# A nanobody against a bacterial DUF2262 domain-containing protein

The starting design was a nanobody modelled with all three CDR loops against a bacterial DUF2262 domain-containing protein.

Target sequence: MTKAELETITVWDENGLGNLSLFIPLFSESLNVVLFPDYDQPREVTDKMTAIVNDLLQIKPEQLGRVKELLWEECLFAFHVADYGVEQQEGETHVEAHLREFGISNAEDALSKGTIKEIHIADEFTNRYAEIKVDTCSDNYISLVVKNGRIIDFGDDGVHLGWFEEDDLYLHKKRQKLMAE

Starting nanobody: QVQLQQSGGGLVQAGGSLRLSCAASGRKYRNSAKGWFRQAPGKEREFVGGISRFGLSTTYADSVRGRFTISRDDAKATVYLQMNSLKPEDTAVYYCATLLTSGFRRYPEYAGIWGQGTQVTVSS

Computed backbone of the complex, before any changes:
């Protein structure tokens, strides 16, 4: 898409955010996209926003396997580190009890029982970022982080994209430490 | 549904300390990232600091860095704001919220579900 095409379909709200609907090939569906201008920028589509939109449109369908893997990892992480108040049955581990209660058996379930909500595009950073917002099968709201057209990791709803500027593995490393404890 | 119930706050002398609490009820978002915001009289609501899910990372506004500490106790679904070395300019209503977007510092309306607010007053 061109910048002019993107501007034509963008509606700017009273908070200074750009709102549009795009068909996203990766998910085979139309999603709401929200453009977050950098501090003090005018209400207009930028070259970086356009580049990020085109990054999203070019993510190959084969990357859906990566999405499933990340959502499954998120599910297992959430059930490992948190207590949702699920009662364990005889012979179950803590994680197994949660998987049973939530009806999650595998990565396919992690995707199908979650909801892809919308996409947030940040214009603040040197790298190109998008967040694919997901209501997960573990009842969490997270981001799949797209950096320069690649799905690199997931973060929670408070993820600070600046953590990824120098290290794609920033949050992954922290989760691995917590999982080892 | 999720509700955020705040406690703590009150009147304190400059240089003193307070600890605010924010407890989530319900299952959804109980473990999500949380943030603290504040609003002084006649001013816009501003970001104070945030903590990721399970305490993996914290962030702070420059005005409070080194004085305020955010922590969480996931067994109690509670996030804390420890405020030390308090100054009169820290006087505000403090709010906790879920964090639903990376832009929450510029766009607090997009933070998510909000607590009811807690008054903090720092006297000189």

Numbering is sequential along each chain and follows no antibody scheme. CDR1 made polar contacts with target D83 and D135. CDR2 paired R53 with target E74 and set F54 against a helical patch around target F77. CDR3 spread from target D157 across to D13, L17 and Y39. All structures, gains and losses described here were estimated by computation, and none was measured.

## Around the three loops

The first design combined R53K and Y110M. Binder R53 had formed a salt bridge with target E74 and touched N140 and D156, while binder Y110 had hydrogen-bonded to target D13 and rested on N15 and L17. Predicted affinity was lower than at the start. No reliable pose emerged, and neither mutation could be singled out, although methionine lacks tyrosine's hydrogen-bonding hydroxyl.

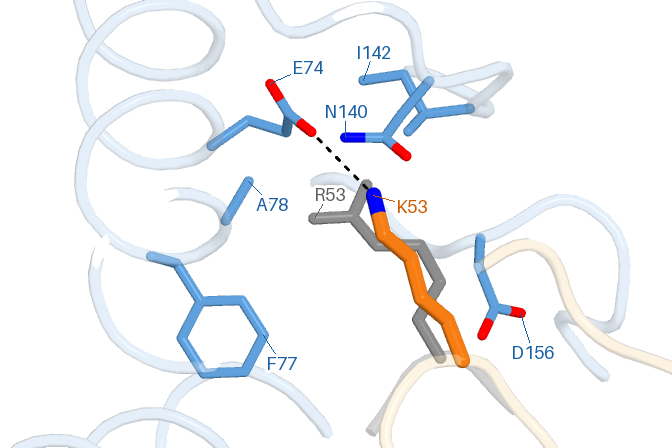
R53K near target E74, N140 and D156, with the old side chain gray, the new one orange and target residues blue. These views use one predicted model apiece and draw its polar contacts as dashes; the text goes by what most predictions agree on, which may be fewer bonds.

The next design paired K28Y, at a lysine salt-bridged to target D135, with Y110L, at the tyrosine beside target D13. It scored below the starting design. Its placement was uncertain, but each mutation removed a polar partner of a target aspartate, so either could have been responsible.

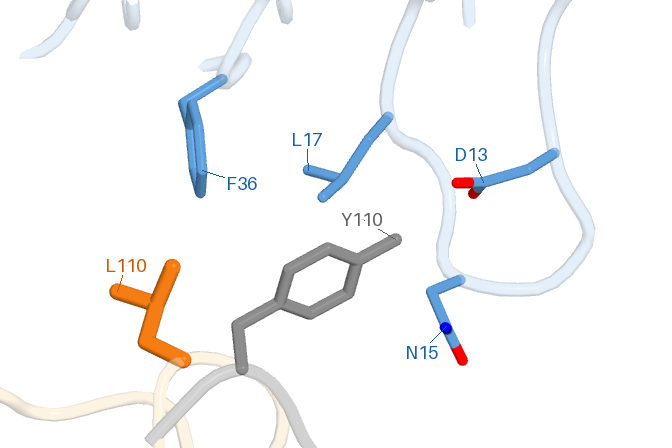
Y110L, laid onto the earlier pose, with target D13, N15, L17 and F36.

L99S changed a CDR3 leucine that lay against target G158. The mutation was computed to be unfavorable. The complex could not be modelled with confidence; serine may have been too small and polar to cover the backbone exposed at that glycine.

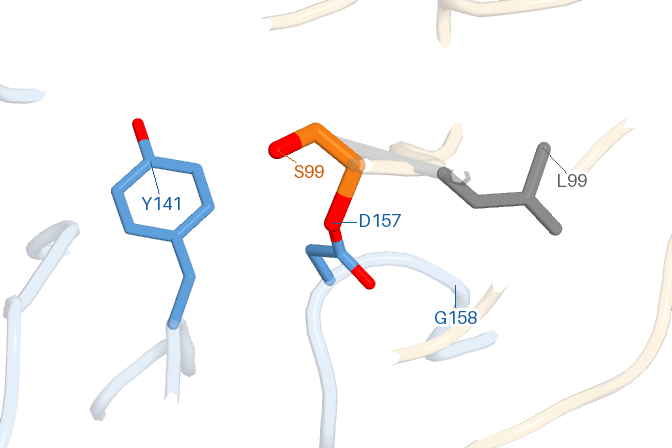
L99S beside target Y141, D157 and G158.

Binder T101 touched target F36 and hydrogen-bonded to H120 and the backbone of D157. Its mutation, T101D, was predicted to be deleterious. No dependable contacts could be assigned, though repulsion between the new carboxylate and target D157 was a plausible cause.

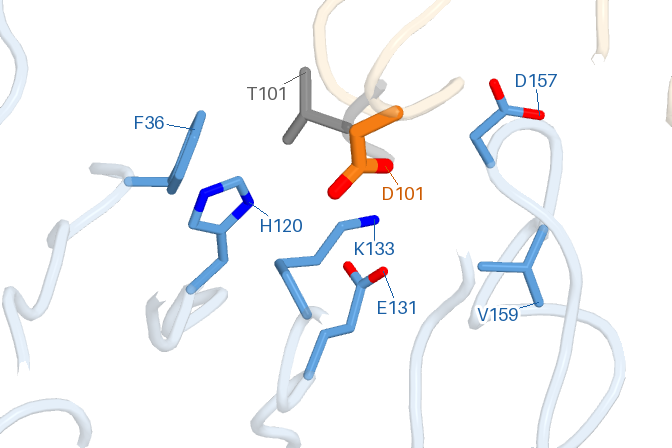
T101D among target F36, H120, E131 and D157.

L100D replaced the neighboring leucine, which leaned on target Y141 and hydrogen-bonded through its backbone to K133. Predicted affinity was lower, and the pose was unresolved. Aspartate probably made a poor substitute for a hydrocarbon surface against an aromatic ring.

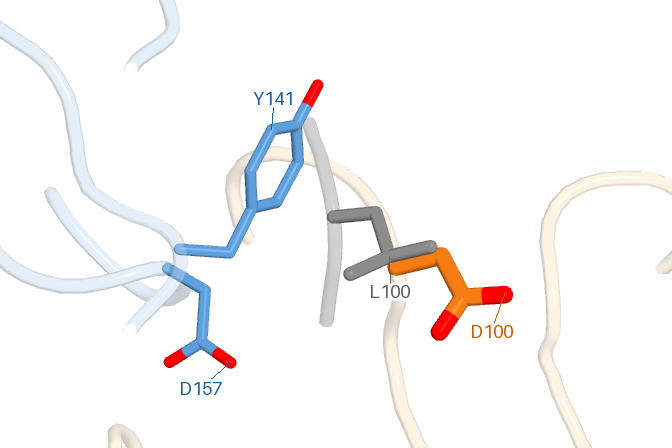
L100D with target Y141 and D157.

In CDR1, N31K lengthened a residue that only grazed target A82, Y84 and N140. It was predicted to be harmful. With so little contact before and no trustworthy pose afterward, the structures offered no explanation.

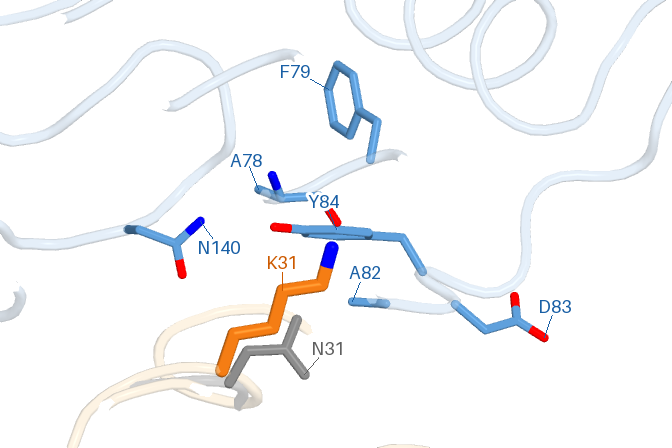
N31K, laid onto the earlier pose, near target A82, Y84 and N140.

R27V and A33N came together. Binder R27 had lain against target Y84 and F102, and binder A33 had touched target D157 and made a backbone hydrogen bond to it. The pair scored below the starting nanobody, which remained the best design so far. No clear binding geometry was found. Valine may have lacked reach, or asparagine may have crowded a close approach.

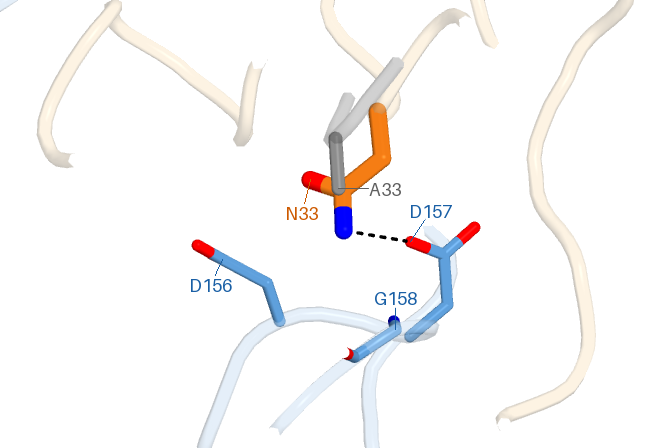
A33N next to target D156, D157 and G158.

## The middle of CDR3

R106M replaced an arginine that formed salt bridges with target D38 and E124 and rested on Y39. Predicted affinity was higher, making this the best design so far. Methionine kept only the Y39 contact. Elsewhere, binder R53 gained a hydrogen bond to target N140, and binder R105 reached target H160. The salt bridges were apparently dispensable, perhaps because pairing charges requires stripping away their water.

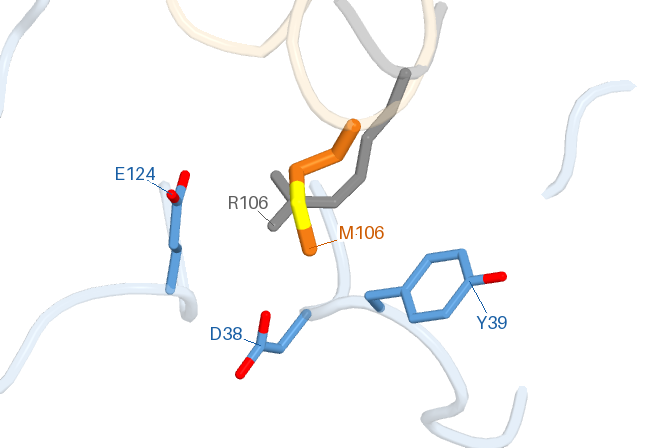
R106M with target D38, Y39 and E124.

With M106 carried forward, F104T removed a ring that had lain on target G158. The design scored far below the best design so far and could not be placed reliably. A short, branched threonine probably could not replace the broad surface of phenylalanine.

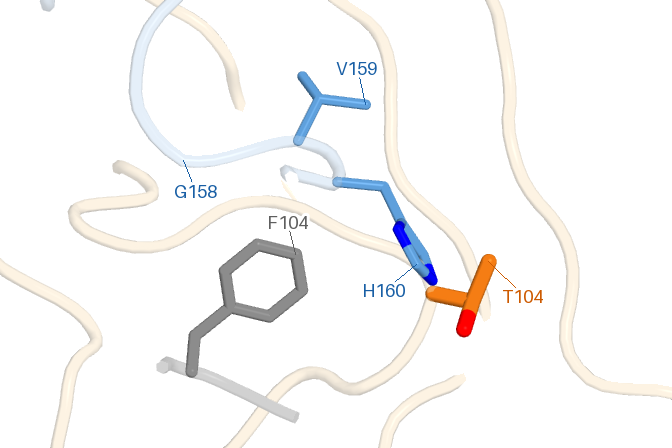
F104T, laid onto the earlier pose, beside target G158, V159 and H160.

## CDR2 and the target helices

F54Y added a hydroxyl to the binder ring that contacted target F77, A78, V81 and A82. This was computed to be strongly unfavorable. The resulting pose was uncertain, but burying a hydroxyl among nonpolar residues would be expected to carry a cost.

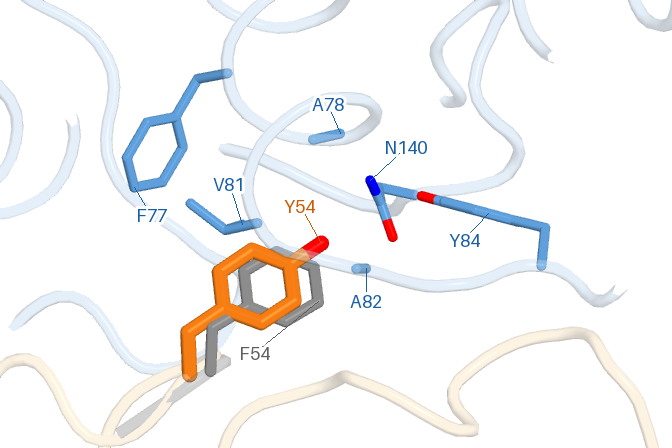
F54Y among target F77, A78, V81 and A82.

Another design combined S57P, at a serine touching target W163 and K174, with E109G, at a CDR3 glutamate without a persistent target contact. The pair was predicted to be beneficial and joined M106 in the best design so far. P57 only brushed W163. In CDR1, binder K28, R30 and N31 gained contacts with target D139, D83 and A82, respectively. Binder R53 lost its hydrogen bond to target N140, and binder F54 left target A78 and V81. Proline may have stiffened CDR2, or losing glutamate may have suited the acidic target surface; their effects were not separated.

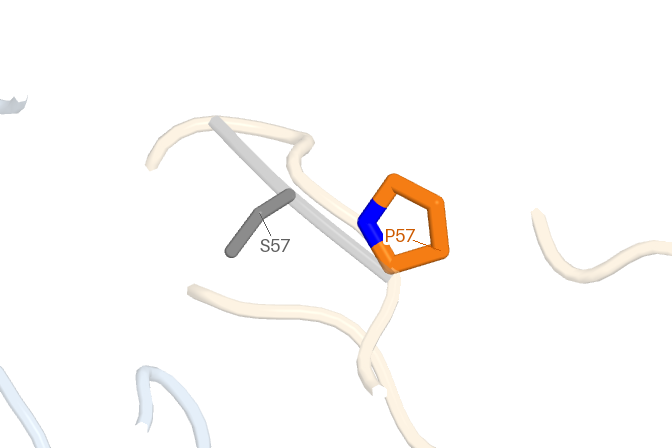
S57P, with the old binder laid onto the new pose and no target residue close enough to draw.

R53M exchanged the arginine that bridged to target E74 and touched N140 and D156. The mutation was predicted to be helpful and was carried forward. M53 kept the backbone hydrogen bond to target D156 and nestled against F77, I142 and D156. Binder framework residue D74 also met target A82, while binder K28 and M106 lost contact with target D139 and Y39, respectively. Nonpolar packing at position 53 seemed to be worth more than the charge pair.

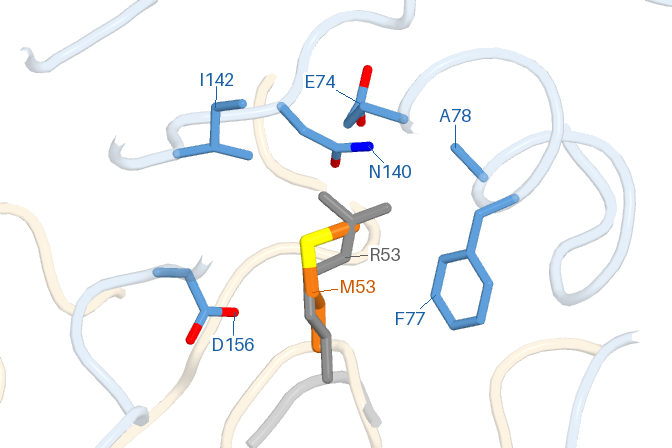
R53M amid target E74, F77, I142 and D156.

## CDR3 between target H160 and Y39

F104G deleted a side chain that by then rested on target F125 and H160. Predicted affinity was lower than for the best design so far. Glycine merely skimmed target V159. Binder G103 gained a backbone hydrogen bond to target E131, but binder N31 left target A82. As with threonine, lost aromatic surface was the likely cause.

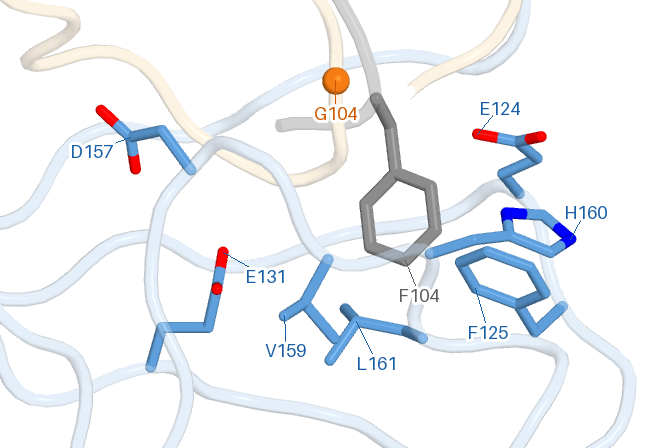
F104G near target F125, E131, V159 and H160.

M106R restored the original arginine where methionine now made only glancing contact with target D157. The design scored above the best design so far and replaced it. R106 lay against target Y39 without its former salt bridges. Binder F104 and Y107 gained contacts with target D157 and N15, respectively, while binder D74 left target A82. Since the opposite mutation had been favored earlier, the preference here probably depended on how the intervening mutations had seated the loops.

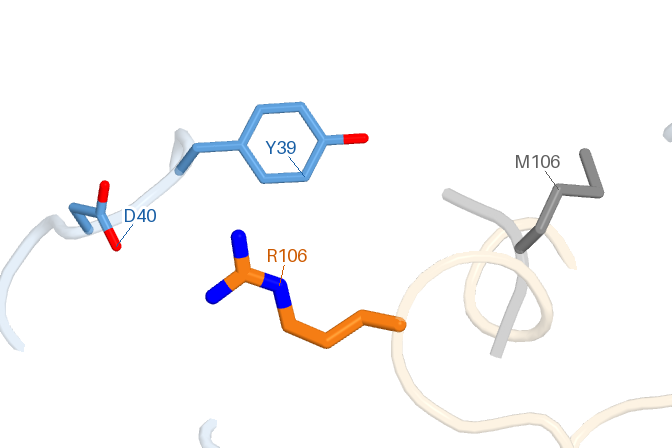
M106R, with the old binder laid onto the new pose, beside target Y39 and D40.

## The pocket beside target F77

M53R was then combined with F54Y. Binder M53 had touched target F77 and D156, and binder F54 now sat among target F77, F154, G155, V159, L171 and R175. Predicted affinity was much lower. Arginine recovered the salt bridge to target E74, while tyrosine touched D156 but no longer F154 or V159. Binder S102 gained a hydrogen bond to target E131, and binder A33, S52 and D74 lost packing contacts. The earlier single mutations suggested that both changes could have contributed.

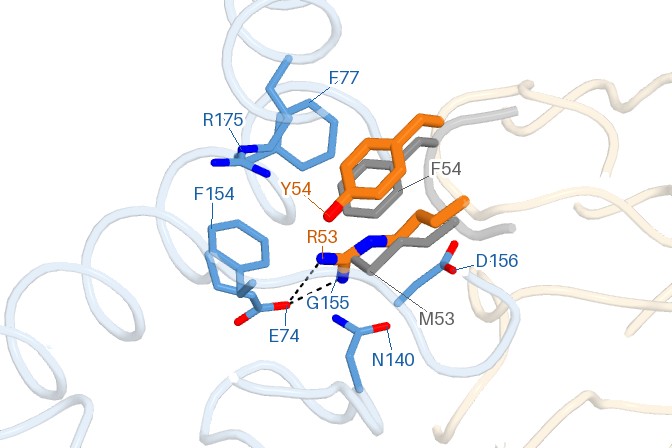
M53R and F54Y with target E74, F77, F154, D156 and R175.

F54Y, in the same pocket, was also paired with F104G, at the ring then touching target D157. The combination was predicted to be strongly deleterious. Y54 lost target F154 and reached L178, while G104 made no lasting contact. Binder T101 gained packing against target H120, but the salt bridge from binder K28 to target D135 was among the contacts lost. Each mutation had been unfavorable alone, so an ill-suited hydroxyl and a missing ring may both have mattered.

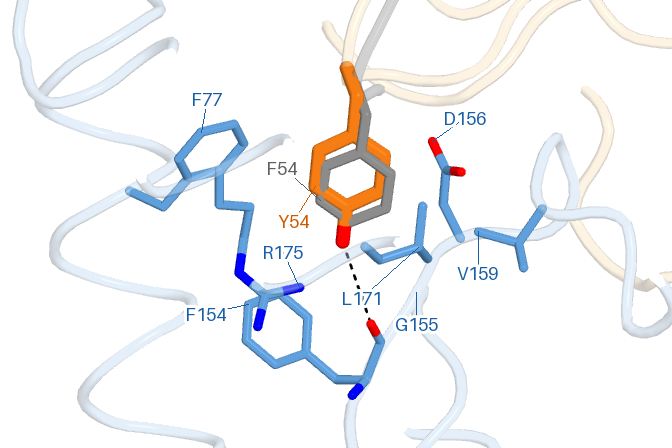
F54Y among target F77, F154, V159, L171 and R175.

## What the target asked of a binder

The best design overall carried R53M, S57P and E109G, with position 106 back to arginine. Its predicted affinity was far higher than at the start, and its interface was modelled with confidence.

Final nanobody: QVQLQQSGGGLVQAGGSLRLSCAASGRKYRNSAKGWFRQAPGKEREFVGGISMFGLPTTYADSVRGRFTISRDDAKATVYLQMNSLKPEDTAVYYCATLLTSGFRRYPGYAGIWGQGTQVTVSS

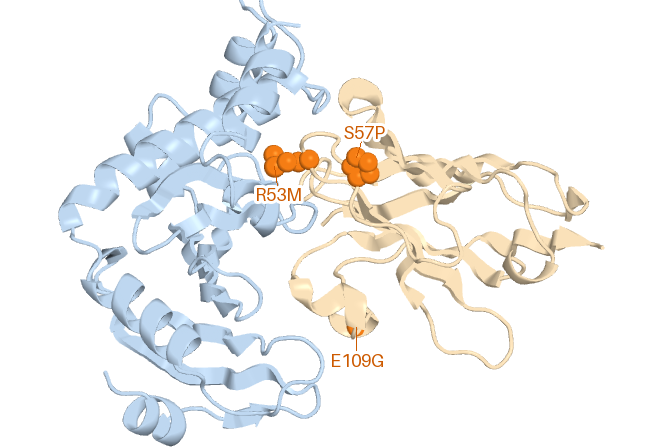
The final complex, with the target pale blue, the binder pale orange and side chains that differ from the start as orange spheres.

The predictions favored nonpolar CDR2 side chains beside target F77: methionine at binder position 53 and phenylalanine at 54. In CDR3 they favored leucines at 99 and 100, threonine at 101 and phenylalanine at 104, along target Y141 and D157. Around this core, the best design kept polar links from binder K28 and Y29 to target D135 and from binder Y110 to target D13 and N15, although none was tested alone. P57 and G109 were supported only as a pair, and the choice between arginine and methionine at 106 varied with context.

The predictions argued against a hydroxyl on the ring at binder position 54, small residues at 104, serine at 99, aspartate at 100 or 101, and lysine at 31. Although the site was rich in acidic residues, they favored close nonpolar packing at its center over a salt bridge to target E74.